Client: The target is cytochrome c from Vibrionales: MKKLTIALLVALPAFASAQSSQDIIDTRQHSFSSIENKAEQLEEVLDKDKPDWTEVVTISEELAQHSTQLRALFPEGSSENSKAKKAIWEKPEKFNQLMMEMDQGFKDLYQASKRQDISAAKNGLEQAQDTCNSCHRSYRSRW

The starting nanobody, numbered sequentially along the chain, is: QVQLVESGGGLVQPGRSLRLSCAASGYTVSRAFNAWYRQAPGKQRELVASILINGLTLYADSVKGRFTISRDNGKNTVYLQMNSLKPEDTAVYYCNVSFDDYWGQGTQVTVSS

Here is the predicted structure of the unmutated complex.
């Protein structure tokens, strides 16, 4: 008997700290909503003649935290009761690439905000939002 | 500026336990995404465990049931409890908030008979 035959199928056993699929779905939906709201808020802050860099750093940190955790929030078995298209799990490569690009855009934004680099901050935010819009059109069911 | 300092590593025999600590400054752990990574010689860093903004925890398949991530908000510290250690767990362990490219020295864990 080969001991490794079950390694890829070990998703069945519940551990004491296991979270429900609904908790994961709720968490990723909250993260996307937070990203949308905070990115819009940050656009307004960055468009001011004198941006409040404390606020830019704070909002950009929050954006990067959400985008980073989102990359872990699409495990197998989390598609039920979800607005996400099955293609995310059936052909994950393009979706994961878009999520990485969004996350990189927000990370670049955060780093630029710490050095008060307005041009780099706007570029990072634009990259992240363009990727988010692309992902939303491609992988989210209509309501 | 964010600063993360890892500690608690060491040399242990297989089957033993270690608890790693990550003390944070310039960063509040209580409502943030936190993660533990590890890097073995000649390998890429890999995500081991994470605690999400809302407190939910996720684990790599290789450590599920053996490792537990937690945080203590009063000490602004994240922990990794590592039980039933195996030689394959030998690595430098880092804590990180993945939106920041700061990677300190880490803490070495060596599991050897």
């Amino acid at each position: 008997m080969k001991k490794l035959t079950i390694a890829l199928l070990v998703a069945l056993p519940a551990f004491a700290s296991a979270q429900s699929s609904q908790d994961i779905i709720d968490t990723r939906q909250h993260s996307f909503s937070s990203i949308e709201n905070k990115a819009e808020q940050l656009e307004e802050v960055l468009d001011k003649d004198k941006p409040d860099w404390t606020e830019v750093v704070t909002i950009s940190e929050e954006l990067a935290q959400h985008s980073t955790q989102l990359r872990a929030l699409f495990p197998e078995g989390s598609s039920e009761n979800s607005k996400a298209k099955k293609a995310i799990w059936e052909k994950p490569e393009k979706f994961n690439q878009l999520m990485m690009e969004m996350d990189q855009g927000f990370k670049d934004l955060y780093q630029a905000s710490k050095r008060q680099d307005i041009s780099a901050a706007k570029n990072g935010l634009e990259q992240a939002q363009d990727t988010c819009n692309s992902c939303h059109r491609s992988y989210r069911s209509r309501w | 500026q964010v600063q993360l300092v890892e500690s608690g590593g060491g040399l242990v025999q297989p089957g033993r336990s270690l608890r790693l600590s990550c003390a944070a400054s310039g960063y509040t752990v209580s409502r943030a995404f936190n993660a533990w990574y590890r890097q073995a010689p000649g390998k890429q860093r890999e995500l081991v465990a994470s605690i999400l903004i809302n407190g939910l925890t996720l684990y790599a398949d290789s450590v599920k049931g053996r490792f537990t991530i937690s945080r203590d908000n009063g000490k602004n510290t994240v922990y990794l409890q590592m039980n039933s250690l195996k030689p394959e767990d030998t690595a430098v362990y880092y804590c990180n908030v993945s939106f920041d490219d700061y990677w300190g020295q880490g803490t070495q864990v060596t599991v050897s008979s």

Consultant: The structures and effects I describe are a model's predictions, plausible but unverified by measurement.

Client: What happens in the first step, with L52Y and N54R in CDR2?

Consultant: They are predicted to destabilize the complex severely. In the parent, Leu52 lies against target Gln69 and Leu73, and Asn54 hydrogen-bonds to target Thr27. The variant cannot be placed reliably, perhaps because of the added bulk.

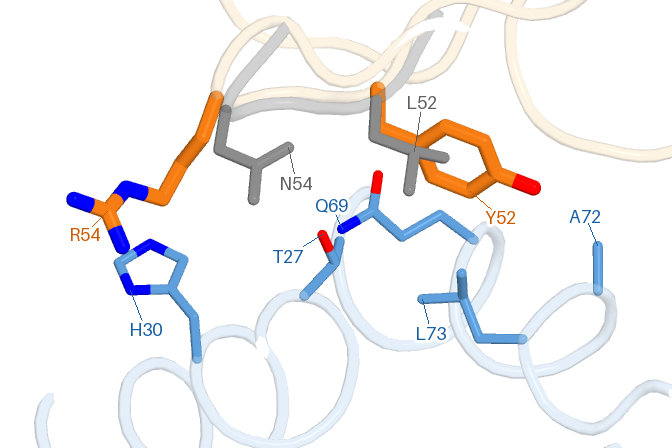
L52Y and N54R near target Thr27, Gln69 and Leu73, with old side chains gray, new ones orange and target residues blue. Here and below, any dashes link polar atoms that lie close in one sampled model; only those that persist from model to model count as bonds in the text.

Client: And N54Y with T57N, in the same loop?

Consultant: The predicted effect is negative. Tyr54 gives up target Thr27 to reach His30, Ser34 and His66, while Asn57 gains a backbone hydrogen bond with target Gln19. Binder Phe33, Leu58 and Ser98 each lose a contact, which may outweigh those gains.

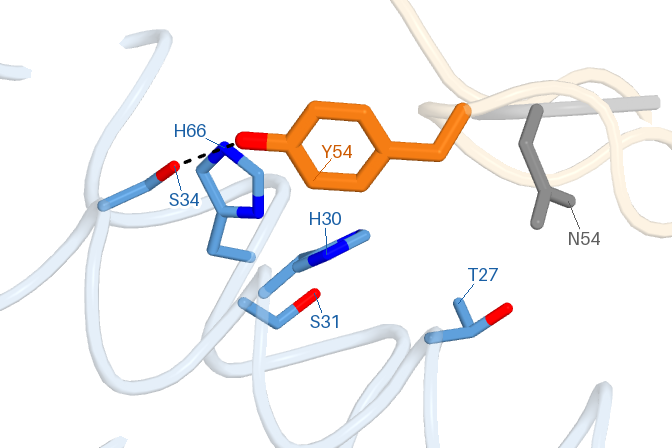
N54Y with target Thr27, His30, Ser34 and His66.

Client: What about F33G in CDR1?

Consultant: It is expected to hurt. The phenylalanine ring covers target Thr68 and Gln69, whereas glycine only grazes Gln69. Binder Ser98 also loses its hold, so the ring probably supports the surrounding interface.

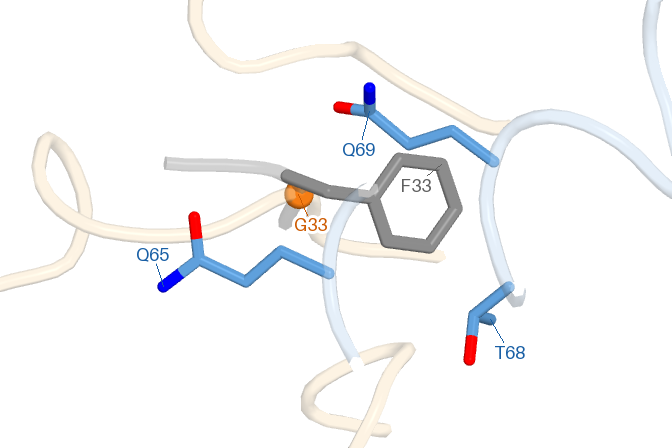
F33G with target Gln65, Thr68 and Gln69.

Client: Back in CDR2, how do L52D and L58V fare?

Consultant: Predicted binding is essentially unchanged, so the parent stays. The nanobody shifts: Asp52 moves to target Gln65, and Val58 leaves target Ala72 for Gln69 and Leu73. Valine may be filling in for Leu52.

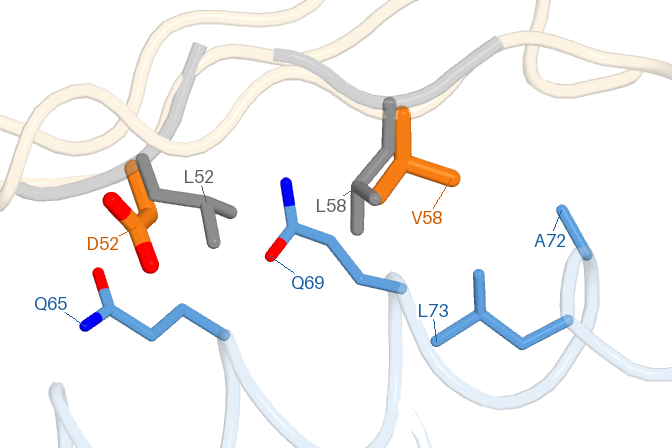
L52D and L58V near target Gln65, Gln69, Ala72 and Leu73, with the old binder laid onto the new pose.

Client: Suppose each CDR gets a mutation: A32S, L56F and F99Y?

Consultant: The predicted effect is neutral, and none is kept. Residue 32 still just brushes target Gln65, and residue 56 keeps target Asp23 but loses Gln19. Tyr99 retains phenylalanine's contacts with target Glu61, Ala64, Gln65 and Tyr110, adding a hydrogen bond to Glu61 without net benefit.

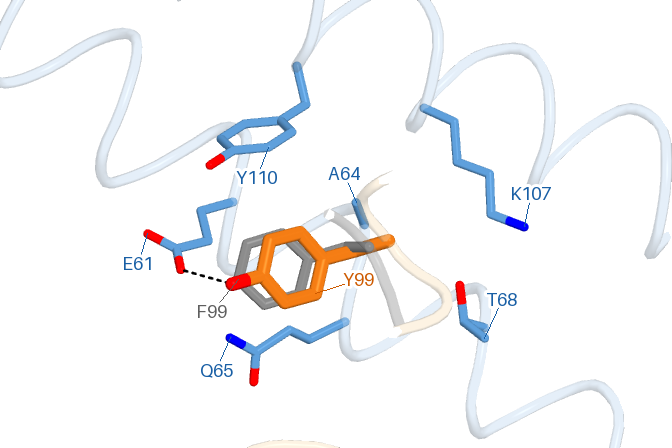
F99Y with target Glu61, Ala64, Gln65 and Tyr110.

Client: What do I53T and N54D do to CDR2?

Consultant: By the model, the nanobody is far less likely to bind, and no dependable pose emerges. The parent's Ile53 nestles among target Gln65, His66 and Gln69, with a backbone hydrogen bond to Gln69. Threonine offers less nonpolar surface, and aspartate cannot donate a hydrogen bond as Asn54 can; either could matter.

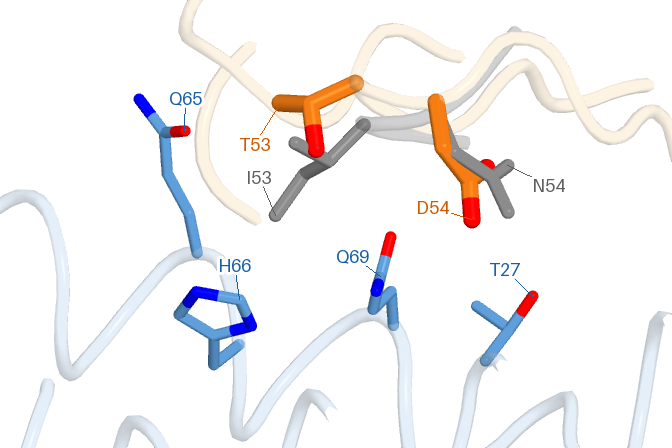
I53T and N54D laid onto the parent's pose, near target Thr27, Gln65, His66 and Gln69.

Client: And L56N in CDR2, with S98Q and F99Y in CDR3?

Consultant: The predicted effect is strongly negative, leaving the pose uncertain. Leu56 had rested against target Gln19 and Asp23, and Ser98 against target Thr68. Since F99Y appeared in a neutral step, suspicion falls on the more polar residue 56 or the longer residue 98.

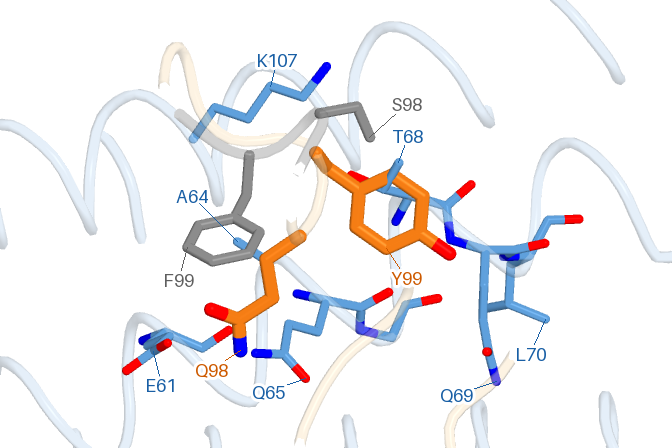
S98Q and F99Y laid onto the parent's pose, near target Glu61, Gln65, Thr68 and Lys107.

Client: What does F33Y do?

Consultant: It is predicted to stabilize the complex, and this variant becomes the parent. Tyrosine covers target Thr68 and Gln69 just as phenylalanine did. Its hydroxyl may suit these polar surroundings, though no new contact explains the gain.

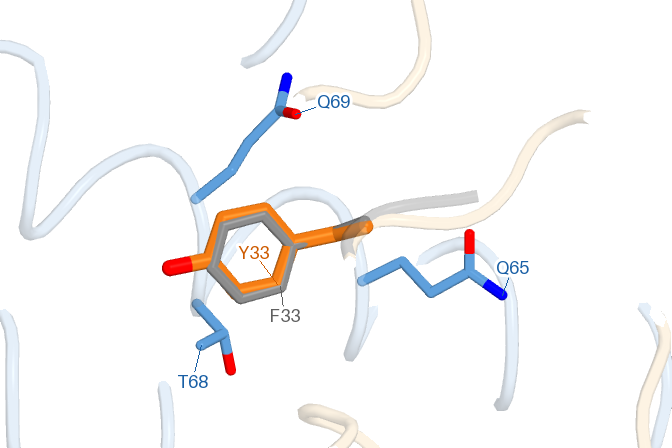
F33Y with target Gln65, Thr68 and Gln69.

Client: How about D100Y in CDR3?

Consultant: That is expected to hurt. Asp100's salt bridge with target Lys114 gives way to a hydrogen bond with target Glu61 and ring contact with Tyr110. The pose shifts and binder Phe99 loses Glu61, suggesting the new ring unsettles its neighbors.

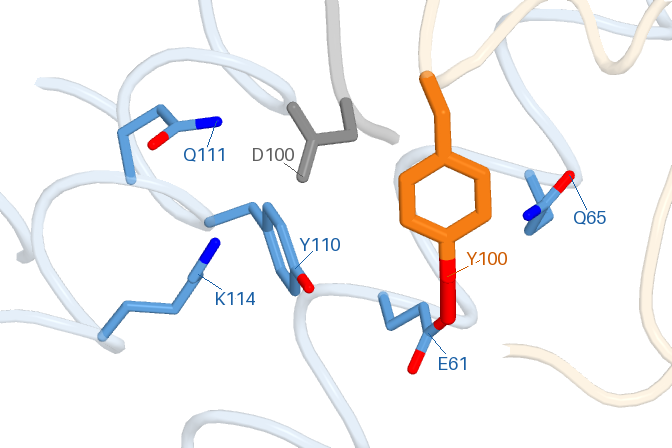
D100Y with target Glu61, Tyr110 and Lys114.

Client: And Y33V?

Consultant: The model makes binding less likely. Valine keeps target Gln69 and gains a backbone hydrogen bond with Gln65, but no longer covers Thr68. Binder Ile53 also loses target His66 and Gln69, so a small branched side chain seems a poor substitute for the ring.

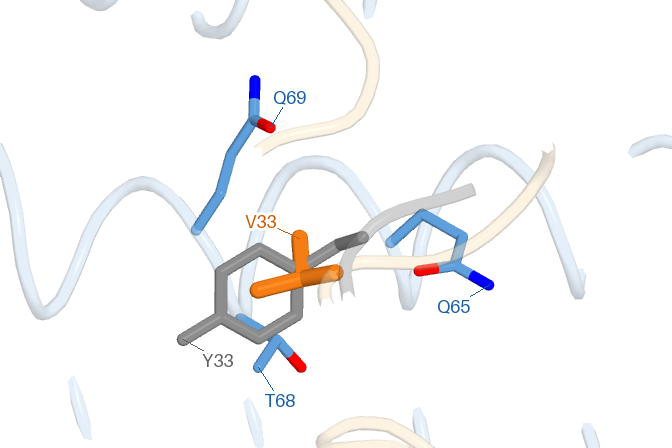
Y33V with target Gln65, Thr68 and Gln69.

Client: What follows from I53N with S98N?

Consultant: A large destabilization is predicted, with no trustworthy placement. Ile53 loses its nonpolar side chain, and a bigger amide replaces Ser98, which in this parent hydrogen-bonds to the backbone of target Ala64 and Gln65. The two effects cannot be separated.

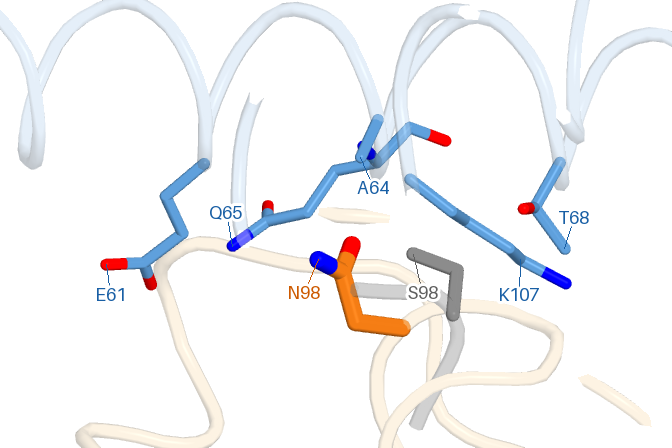
S98N laid onto the parent's pose, near target Ala64, Gln65 and Thr68.

Client: Next comes R31N in CDR1, with S98P and F99L in CDR3.

Consultant: The predicted effect is positive, and all three carry forward. Residue 31 loses only a faint contact. Pro98 sits against target Gln65 and Thr68, while Leu99 keeps target Glu61 and Tyr110 and adds a backbone hydrogen bond with Gln111. Proline may stiffen the loop, though no mutation can take sole credit. Asp100's salt bridge disappears, so it seems dispensable.

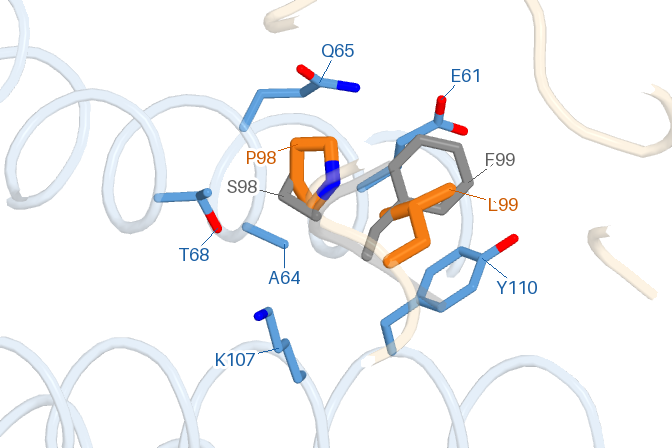
S98P and F99L with target Glu61, Gln65, Thr68 and Tyr110.

Client: What about N34M, in CDR1, with D100L?

Consultant: Together they are expected to help, giving a new parent. Residue 34 has no lasting target contact either way, and Leu100 only skims target Tyr110 and Gln111. The benefit may be indirect: binder Leu99 trades target Glu61 for Ala64, Gln65 and Lys107, although Pro98 loses some packing.

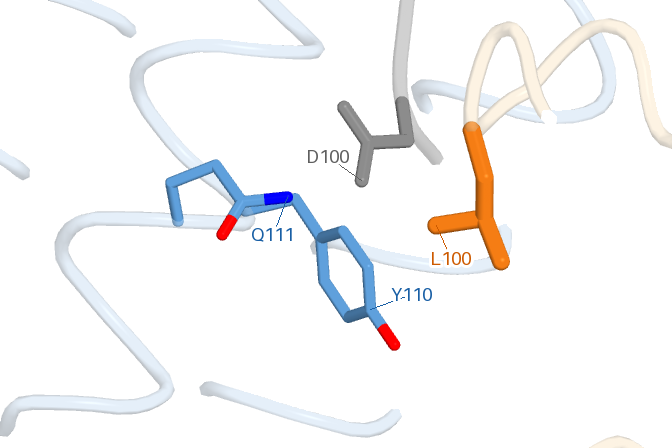
D100L with target Tyr110 and Gln111.

Client: How does Y33W compare?

Consultant: It is predicted to destabilize the complex. Tryptophan keeps target Thr68 and Gln69 and reaches Ala72, but the backbone hydrogen bond Tyr33 now makes with Gln65 is lost. Binder Leu52 also loses target Leu73, so the double ring may be too bulky.

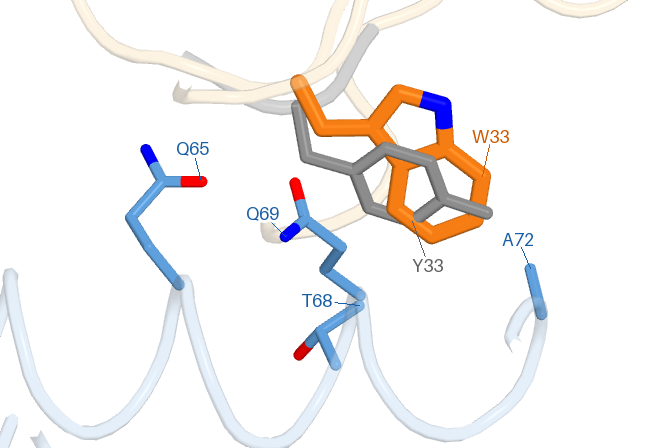
Y33W with target Gln65, Thr68, Gln69 and Ala72.

Client: And Y27G, elsewhere in CDR1?

Consultant: By the model, binding becomes much less likely. Binder Tyr27 hydrogen-bonds to target Gln65, whereas glycine makes no persistent contact. One bond seems little for so large a drop, so glycine may also loosen the loop.

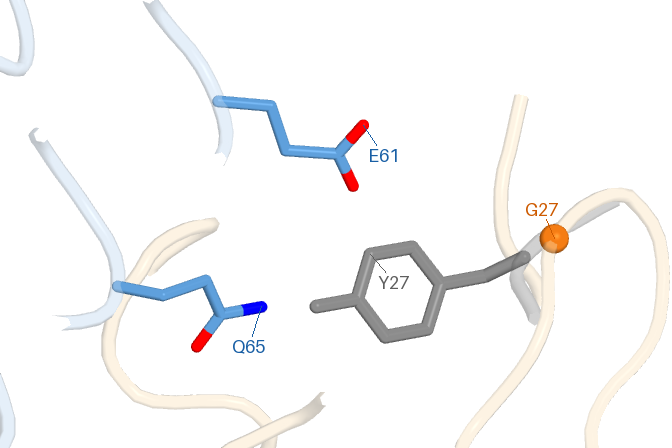
Y27G with target Glu61 and Gln65.

Client: What happens with N54F, L58I and L100Y?

Consultant: They are expected to hurt badly. Phe54 swaps the hydrogen bond to target Thr27 for contact with His30 and His66. Residue 58 slips off target Ile24, and Tyr100 hydrogen-bonds to target Glu61 and Tyr110. Rings at 54 and 100 both featured in earlier setbacks, making them plausible causes.

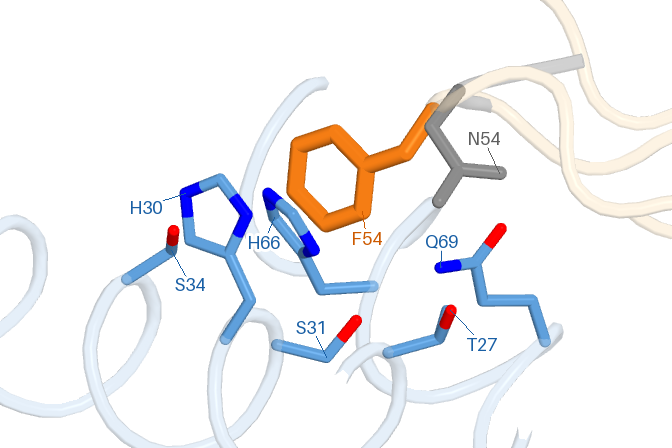
N54F with target Thr27, His30 and His66.

Client: And A32V with L58N?

Consultant: The predicted effect is sharply negative. Valine, like alanine, hardly reaches target Gln65. Asn58 largely surrenders leucine's contact with target Ile24, and binder Leu56 loses Ile24 too. An amide probably suits that nonpolar spot poorly, though A32V may contribute.

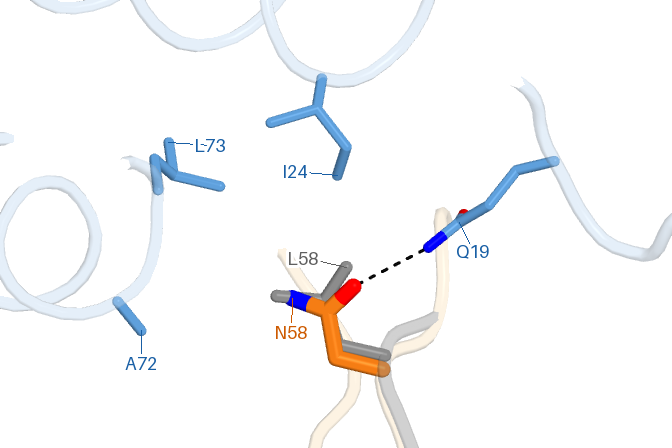
L58N with target Ile24, Ala72 and Leu73.

Client: What about L52F with L58I?

Consultant: This pair is predicted to stabilize the complex, and both are kept. Phe52 retains target Gln69 and Leu73 and adds Ala72, Ile58 holds target Ile24, and binder Leu56 gains target Thr27. Fuller coverage of this largely nonpolar patch likely explains the improvement.

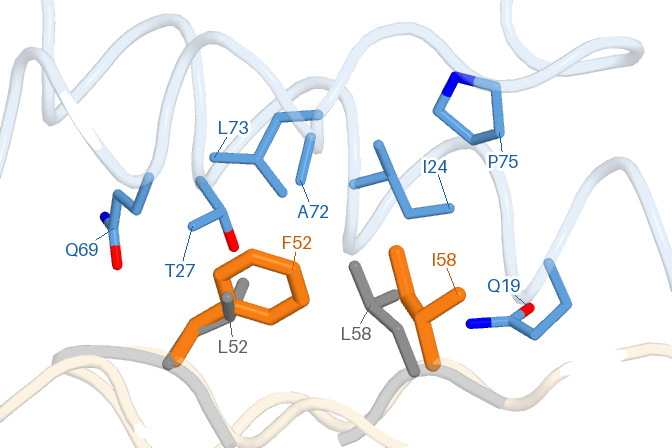
L52F and L58I with target Ile24, Gln69, Ala72 and Leu73.

Client: Which design comes out best overall?

Consultant: That last one, which carries R31N, F33Y, N34M, L52F, L58I, S98P, F99L and D100L. It is predicted to bind far better than the starting nanobody, with a confidently modelled interface.

Its sequence is: QVQLVESGGGLVQPGRSLRLSCAASGYTVSNAYMAWYRQAPGKQRELVASIFINGLTIYADSVKGRFTISRDNGKNTVYLQMNSLKPEDTAVYYCNVPLLDYWGQGTQVTVSS

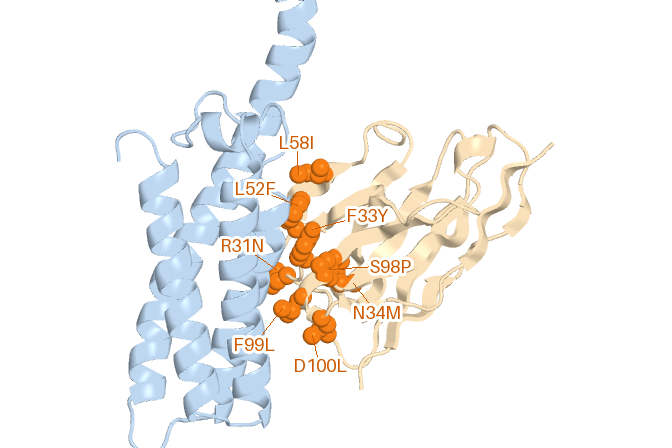
The final complex, with the target pale blue, the binder pale orange and side chains that differ from the start as orange spheres.

Client: So what does this target want from a binder?

Consultant: The predictions favor close coverage of the helical face bearing target Gln65, Thr68 and Gln69. On the binder, that means tyrosine at 33, nonpolar Ile53 alongside it, and Tyr27 hydrogen-bonding to Gln65.

They also favor hydrophobic side chains at binder 52, 56 and 58, here phenylalanine, leucine and isoleucine, over the patch around target Ile24, Ala72 and Leu73, with Asn54 hydrogen-bonding to target Thr27. In CDR3, Pro98, Leu99 and Leu100 do well together, with Leu99 against target Ala64, Gln65, Lys107 and Tyr110.

Avoid glycine at binder 27, glycine, valine or tryptophan at 33, and probably tyrosine at 100. Replacing Ile53 or Asn54, or putting asparagine at 56 or 58, always accompanies weaker predicted binding, though only ever in combination with other mutations.